Variants of a minibinder against a DUF3088 domain-containing protein

The surface covered by the binder was formed by two loop segments of the target, a DUF3088 domain-containing protein from the PVC group. These loops presented several prolines among hydrophobic, charged and glycine residues. The binder was a helical miniprotein of 91 residues.

Target sequence: MAARDQLFLLPPLFPDPRAGLGPYHCPECLQVEGLLAAFPFLRDRVEVRYVDFPRPRADVVALIGTENQSCPVLVFAGEPPAGFAAAGRAPSGRSFASGYAAIAAAFAAAHGTSLPHP

Starting binder sequence: HRYGLSLDDFREFLHRLLDILLDDDPDQFEEFRPTFESERQIRRQYRIADRNGTVMGYLRYLVVYFAPMVSPEDQRRLERLLDEFRRRAEQ

The predicted pose of the binder on its target:
């Protein structure tokens, strides 16, 4: 049974009381949502998980530690895809892609989706 | 029928949330008073949340935001406040 890579996103209507009542979205999470909309088969290939805005983001921390809990983040079930060179490595030994650009590149390498335009 | 929360309910929640926070630790939470008392922000946020059907979800996010910053007793007060308004929304 192969586990899927886990994609962690912030939901698009959160408060951040230090900034105001908002509502806010994370721009990079929204960009990744755009990839899911453009390539709907990705939802069958990765496990999409939404986490609450405040830290600590326990489900992310459990996999890749407190230093790597920024969203969006893709946590690989195993090895990073061949051809993807930008993986981060957590103290646990787990590999991950942090941020829209890295995630888009990982999806392109693993799933044949489009690359961000330079 | 009344489904969901009114603007007055939304404002009341925010003011009562602030009161719980200030009771817990006024030095830590005074910085949030201008935000939670801003009628302009309250009306704007309510309009967006009401239009999207997300008023209760937004209130839950506020409780989640502040819960780790307060005592366990005051965490229960926040949860009771949320439950009260969830019940109002469901009648």
């Amino acid at each position: 049974m192969a586990a899927r890579d886990q994609l962690f996103l912030l939901p698009p209507l959160f408060p951040d009381p230090r900034a105001g009542l908002g509502p806010y979205h994370c721009p990079e999470c929204l960009q990744v949502e755009g990839l899911l909309a453009a390539f709907p088969f990705l939802r069958d290939r990765v496990e999409v998980r939404y986490v609450d805005f405040p830290r600590p983001r326990a489900d992310v921390v459990a996999l890749i530690g407190t230093e790597n809990q920024s969203c969006p983040v893709l946590v690989f079930a195993g090895e990073p895809p061949a051809g993807f060179a930008a993986a981060g490595r957590a103290p646990s030994g787990r590999s991950f892609a942090s941020g829209y650009a890295a995630i888009a590149a990982a999806f392109a390498a693993a799933h044949g989706t489009s690359l961000p335009h330079p | 029928h009344r489904y969901g929360l009114s603007l007055d309910d939304f404002r009341e929640f925010l003011h009562r949330l602030l009161d719980i926070l200030l009771d817990d630790d006024p030095d830590q939470f005074e910085e949030f008073r201008p935000t939670f008392e801003s009628e302009r922000q309250i009306r704007r946020q309510y309009r967006i949340a009401d239009r999207n059907g997300t008023v209760m979800g937004y209130l839950r996010y506020l409780v989640v935001y502040f819960a780790p910053m307060v005592s366990p007793e005051d965490q229960r007060r926040l949860e009771r406040l949320l439950d009260e308004f969830r019940r109002r929304a469901e009648q």

All structures and all differences in binding were computed, and none was measured. Each variant was made from, and compared with, the best design up to that point, termed the baseline. All mutations were in the binder.

Y61G removed a tyrosine side chain from helix 4. Its original contacts could not be assigned, because the starting design had no reliable placement on the target. The modeled complex suggested that the mutation tightened binding greatly, and the variant became the baseline. Gly61 only grazed target Pro15, so the gain probably came from removing a rigid, bulky ring that had kept the helix from settling against the loop.

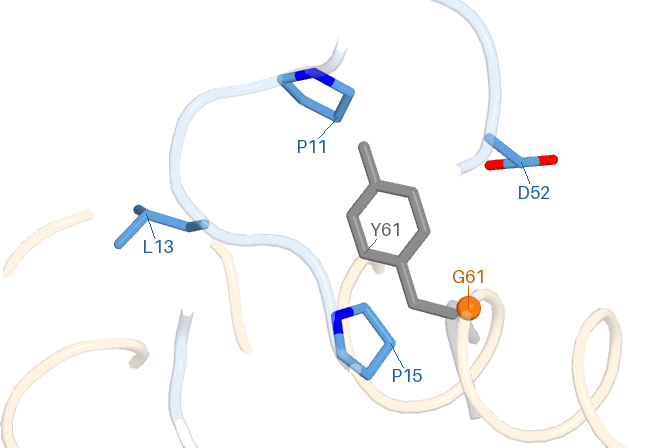
Y61G with target Pro11, Leu13, Pro15 and Asp52; in close-ups the old side chain is gray, the new one orange and target residues blue. In every panel, a dashed line is a polar contact in that particular model; some don't hold up in repeat predictions, and the text doesn't count them.

Q45H replaced a helix 3 glutamine that lay against target Pro23. With this mutation in the binder, predicted affinity fell, and the baseline was retained. His45 contacted target Leu21 and Gly22 and hydrogen-bonded to the Gly22 backbone. However, binder Thr35 and Phe36 lost contact with target Gly20 and Pro17, respectively, and binder Gln41 lost its hydrogen bond to the Leu21 backbone. Accommodating the ring may have disturbed the fit along this loop.

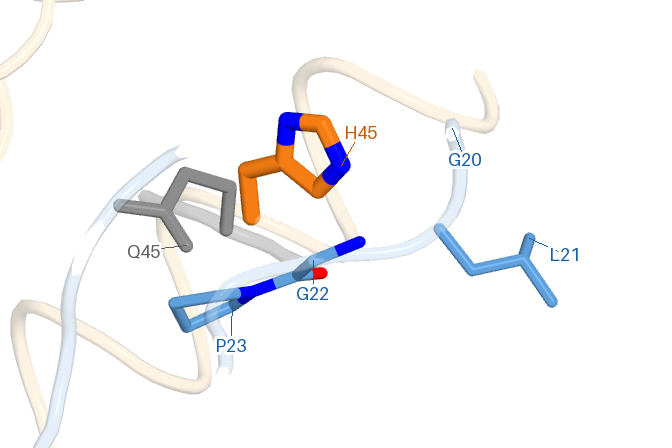
Q45H with target Gly20, Leu21, Gly22 and Pro23.

Q45A cut the same glutamine, still against target Pro23, back to a methyl side chain. The computed effect on binding was strongly favorable, and the mutation was carried forward with Y61G. Ala45 rested on target Leu21, and binder Tyr58 gained contact with Pro23. That contact had also appeared with histidine, so the advantage of alanine may have been to admit the loop without sacrificing neighboring interactions.

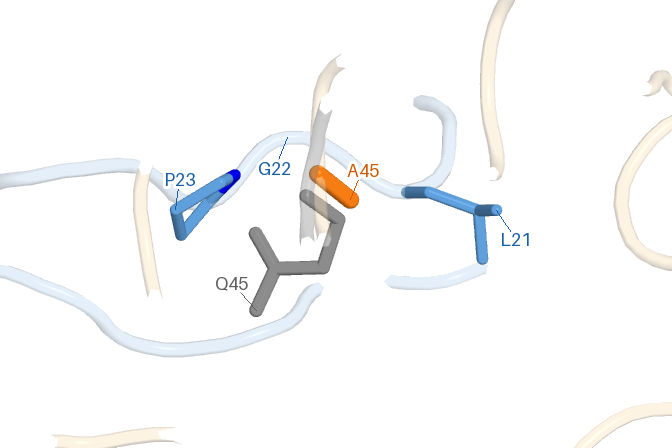
Q45A with target Leu21, Gly22 and Pro23.

T54I and Y58L were combined in helix 4. Thr54 had touched target Leu13, while Tyr58 had lain against target Pro15 and Pro23 and hydrogen-bonded to the Leu21 backbone. The variant was predicted to bind less strongly than the baseline and was dropped. Both new residues kept the nonpolar contacts, and binder Leu14 reached target Leu21, but the hydrogen bond was gone. This comparison alone could not assign the loss to either mutation.

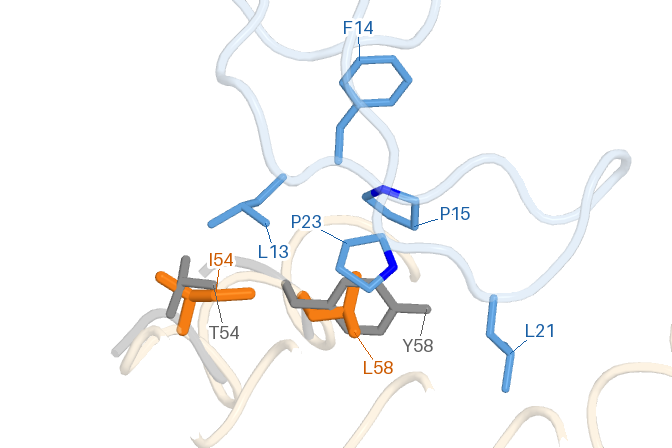
T54I and Y58L with target Leu13, Phe14, Pro15, Leu21 and Pro23.

Y58L alone replaced the tyrosine that spanned the two target prolines and bonded to the Leu21 backbone. The predicted verdict on binding was about neutral, and Tyr58 was retained. Leu58 still covered both prolines, and binder Leu14 again met Leu21. Nonpolar packing thus appeared sufficient here, which implicated T54I in the preceding loss, perhaps because isoleucine crowded target Leu13.

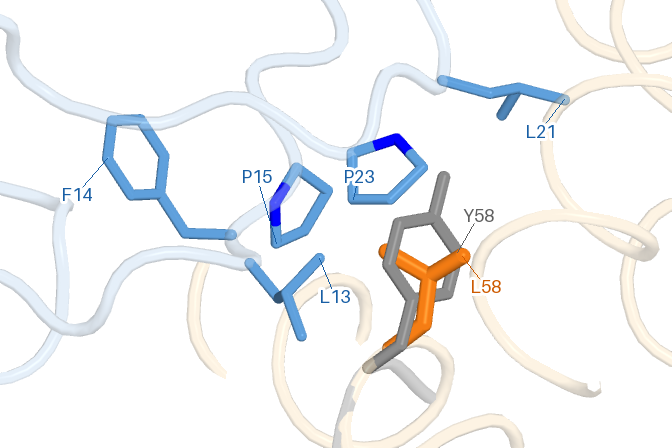
Y58L with target Leu13, Phe14, Pro15, Leu21 and Pro23.

V64Y enlarged a helix 4 valine that sat against target Asp52 and Pro54. Modeling suggested that binding loosened greatly, and the baseline stood. Tyr64 touched the same two residues, while binder Tyr58 gained target Phe14 and binder Ala45 lost target Leu21. These remote changes suggested that the ring was too large for the site and shifted the binder on the other loop.

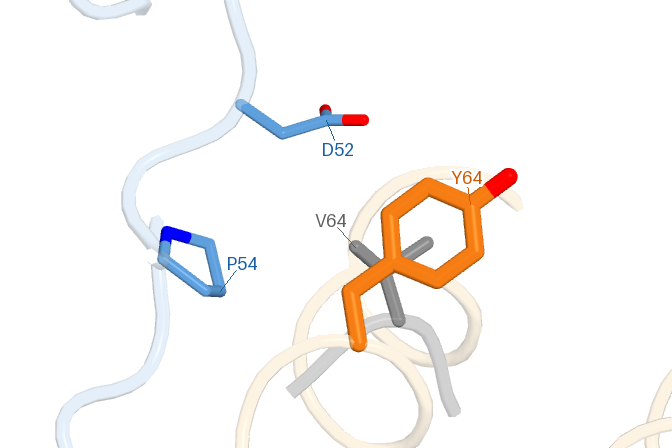
V64Y with target Asp52 and Pro54.

T35Y and I48F introduced two aromatic rings. Thr35 in helix 2 had contacted target Gly20 and Leu21, and Ile48 in helix 3 had contacted target Pro23. With both in place, predicted affinity fell sharply, and neither was kept. The original contacts persisted and Tyr35 added target Pro17, but binder Ala45 and Tyr65 parted from target Leu21 and Phe53, respectively. Excess bulk was a plausible cause, although the two mutations were not separated.

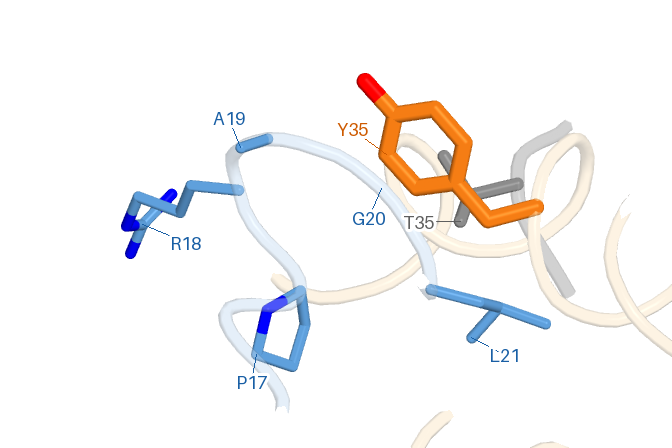
T35Y with target Pro17, Arg18, Ala19, Gly20 and Leu21.

R60H and Y65F altered two polar groups on helix 4. Arg60 had formed a salt bridge with target Asp52, and Tyr65 had contacted target Pro17, Phe53 and Pro54 while hydrogen-bonding to Arg18. Their computed effect on binding was detrimental, and the baseline was unchanged. His60 scarcely reached Asp52. Phe65 lay against Pro17, Arg18 and Pro54 without the hydrogen bond, while binder Tyr58 gained target Phe14 and binder Ala45 lost target Leu21. Either missing polar interaction could have contributed.

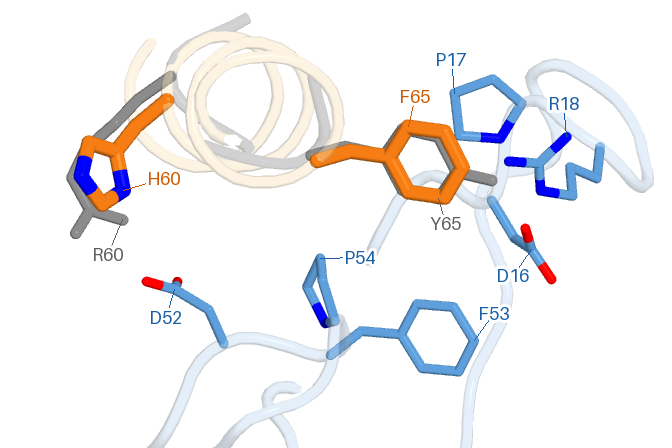
R60H and Y65F with target Asp16, Pro17, Arg18, Asp52, Phe53 and Pro54.

F32D and L62R placed charges at two hydrophobic positions. Phe32 in helix 2 had covered target Pro17 and Arg18, and Leu62 in helix 4 had covered target Pro15 and Pro17. The variant was predicted to bind far less strongly than the baseline and was discarded. It could not be placed reliably on the target, so no new contacts were assigned. Burying charge against prolines was probably costly, although either mutation might also have disturbed the binder's fold.

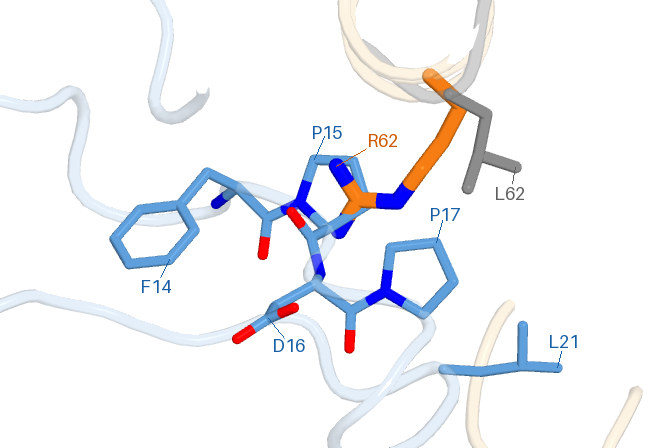
L62R, laid onto the earlier design's pose, with target Phe14, Pro15, Asp16, Pro17 and Leu21.

T35V and V55I changed the threonine beside target Gly20 and Leu21 and a helix 4 valine with no persistent target contact. For this pair, the predicted verdict was essentially neutral, and neither was adopted. Val35 kept both contacts, and Ile55 likewise did not engage the target. Because valine resembles threonine in shape, the result suggested that the hydroxyl at position 35 was dispensable.

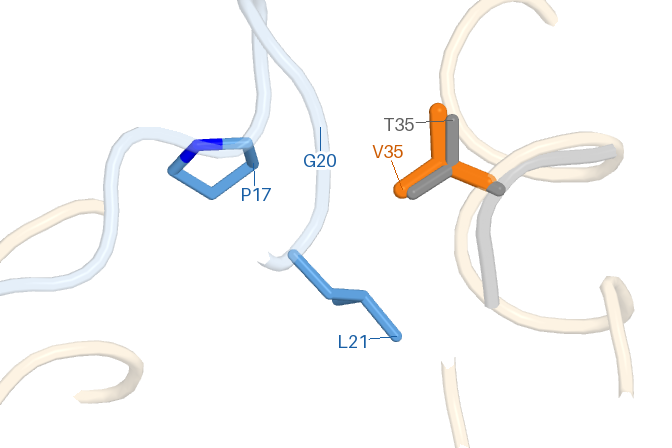
T35V with target Pro17, Gly20 and Leu21.

V64M substituted a longer, flexible side chain for the valine on target Asp52 and Pro54. The modeled complex indicated looser binding than the baseline, and Val64 stayed. Met64 touched Asp52 but no longer Pro54. Together with the tyrosine variant, this suggested that a compact side chain fitted this loop best.

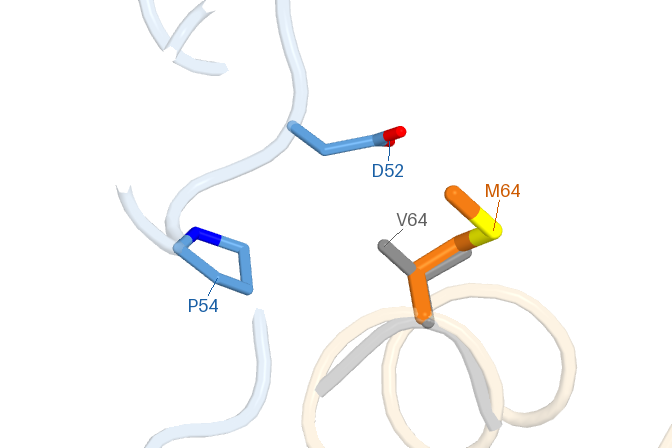
V64M with target Asp52 and Pro54.

E31D shortened the helix 2 glutamate that formed a salt bridge with target Arg18. When it was introduced, predicted affinity held roughly level, and the baseline was retained. Asp31 made no lasting contact with the target. The salt bridge therefore seemed to contribute little, as is common for ion pairs that compete with water.

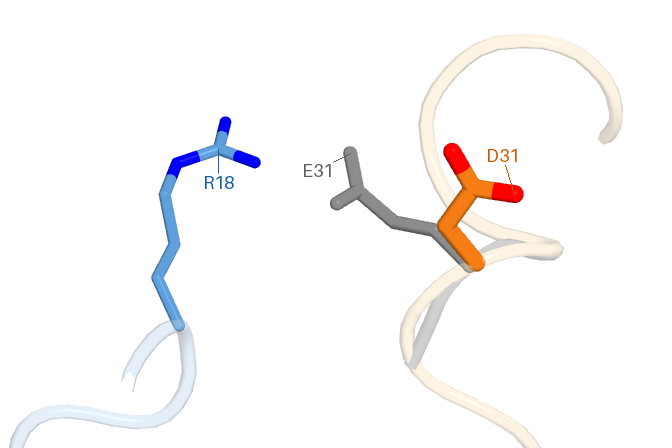
E31D with target Arg18.

F36Y added a hydroxyl to the helix 2 phenylalanine lying on target Pro17 and Leu21. The effect on predicted binding was detrimental, and the mutation was dropped. Tyr36 kept Leu21 but lost Pro17. Binder Gln41 also lost its bond to the Leu21 backbone, and binder Tyr65 left target Phe53. The snug, nonpolar site probably had no room for the polar group.

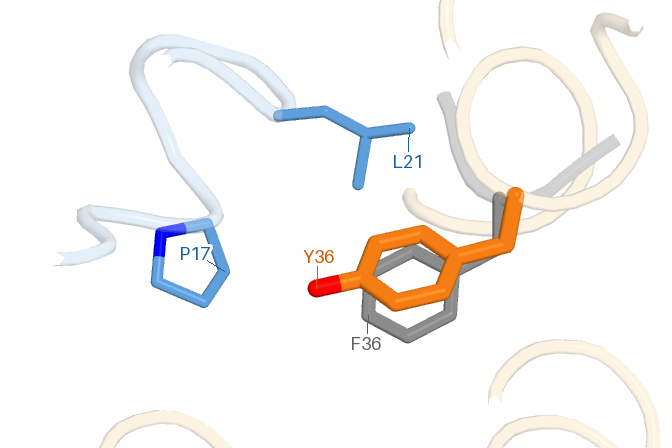
F36Y with target Pro17 and Leu21.

G61Q restored a side chain where glycine had only brushed target Pro15. The variant was predicted to bind about as strongly as the baseline, and Gly61 remained. Gln61 hydrogen-bonded to the backbone of target Leu13 and contacted Phe14 and Pro15, while binder Ala45 and Tyr65 lost target Leu21 and Phe53, respectively. Gains and losses may have canceled. The position evidently tolerated a flexible side chain, so the difficulty with tyrosine probably lay in its broad, rigid ring.

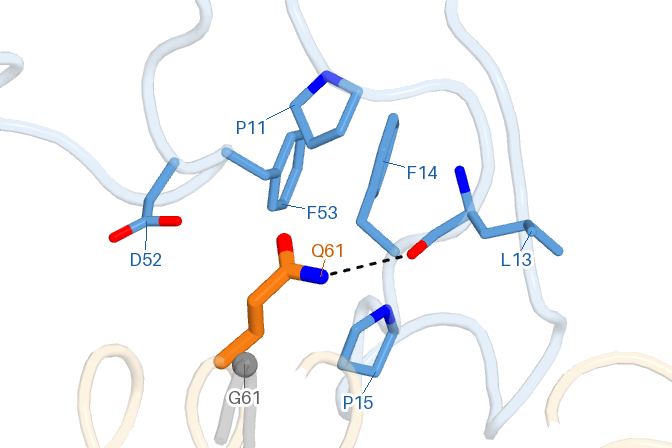
G61Q with target Pro11, Leu13, Phe14, Pro15, Asp52 and Phe53.

R60V replaced the arginine paired with target Asp52. Here the computed verdict on binding was unfavorable, and Arg60 was retained. Val60 had no consistent target contact, and no other contacts changed. This salt bridge thus appeared to matter more than the one made by binder Glu31, and its loss could also have explained the result for the variant containing R60H.

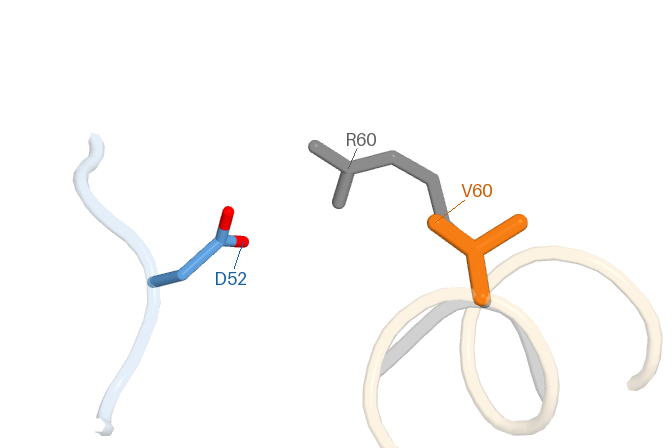
R60V with target Asp52.

A49L and T54A enlarged a helix 3 alanine that had no stable target contact and trimmed the threonine on target Leu13. The modeled complex suggested tighter binding, and both mutations entered the baseline. Leu49 reached target Pro23, whereas Ala54 only skimmed Leu13. Binder Leu14 gained target Leu21 as binder Ala45 lost it, and binder Tyr58 gained target Phe14. Fuller burial of Pro23, more room near Leu13, or both could have produced the improvement.

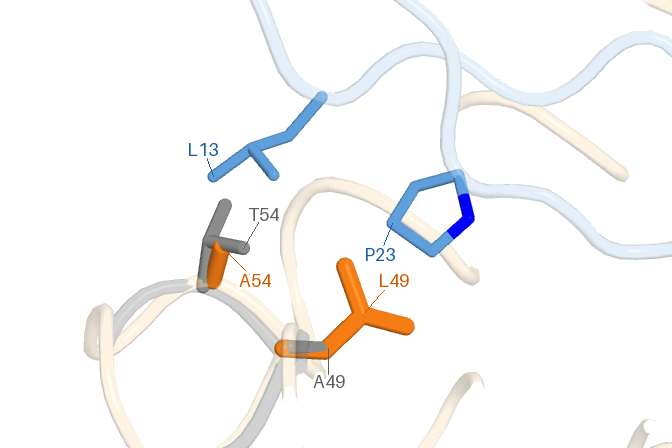
A49L and T54A with target Leu13 and Pro23.

Y65F, on this new baseline, removed the hydroxyl from the tyrosine that contacted target Pro17, Phe53 and Pro54 and hydrogen-bonded to Arg18. Predicted affinity held about steady, and Tyr65 was kept. Phe65 lay against Pro17, Arg18 and Pro54, and binder Ala54 settled onto target Leu13. The ring appeared to matter more than the hydrogen bond. Although the baselines differed, this further implicated R60H in the earlier paired loss.

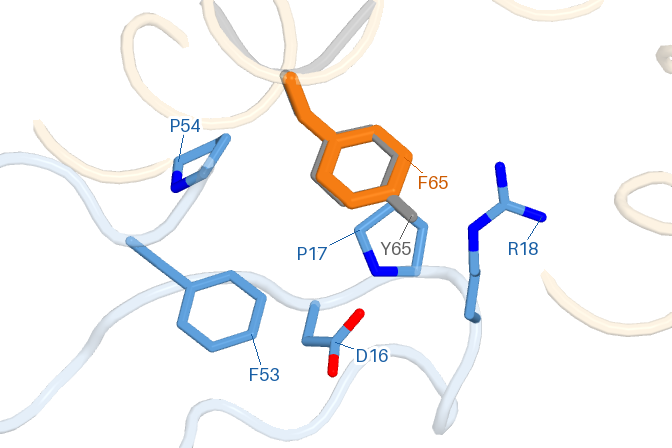
Y65F with target Asp16, Pro17, Arg18, Phe53 and Pro54.

The best design overall carried Q45A, A49L, T54A and Y61G. It had a confidently modeled interface and was predicted to bind far better than the starting design.

Final binder sequence: HRYGLSLDDFREFLHRLLDILLDDDPDQFEEFRPTFESERQIRRAYRILDRNGAVMGYLRGLVVYFAPMVSPEDQRRLERLLDEFRRRAEQ

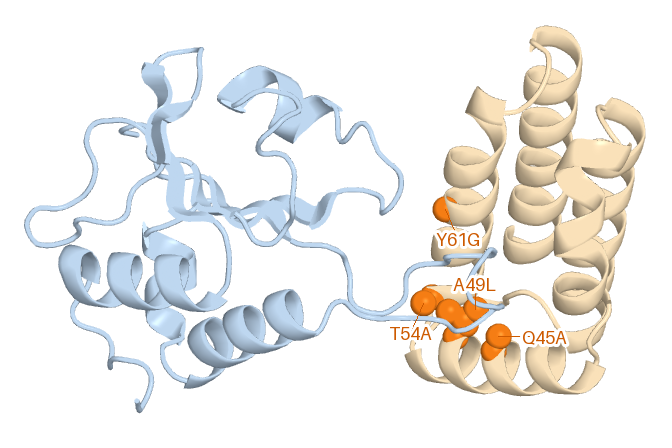
The final complex, with the target pale blue, the binder pale orange and side chains that differ from the start as orange spheres.

Taken together, the predictions favored a largely nonpolar binder surface fitted around the target's proline-rich loop. Binder Phe32, Phe36, Leu62, Tyr65 and Phe66 surrounded target Pro17, and binder Leu14, Thr35, Phe36, Gln41 and Ile42 met target Leu21, with Gln41 also bonding to its backbone. Binder Ile48, Leu49 and Tyr58 covered target Pro23, and Tyr58 and Leu62 covered Pro15. Leucine served about as well at binder position 58, as did phenylalanine at 65 and valine at 35. On the second loop, the predictions favored binder Arg60 paired with target Asp52 and a compact Val64 against target Pro54, whereas the salt bridge from binder Glu31 appeared optional.

The predictions also favored leaving the loop room, with alanine at binder position 45 and glycine or a flexible glutamine at 61. Leucine at 49 and alanine at 54 were favored as a pair. They disfavored tyrosine at 36 or 61, histidine at 45, larger residues at 64, loss of Arg60 and probably isoleucine at 54. Aromatic rings at 35 and 48 together, and charges at 32 and 62 together, were strongly disfavored.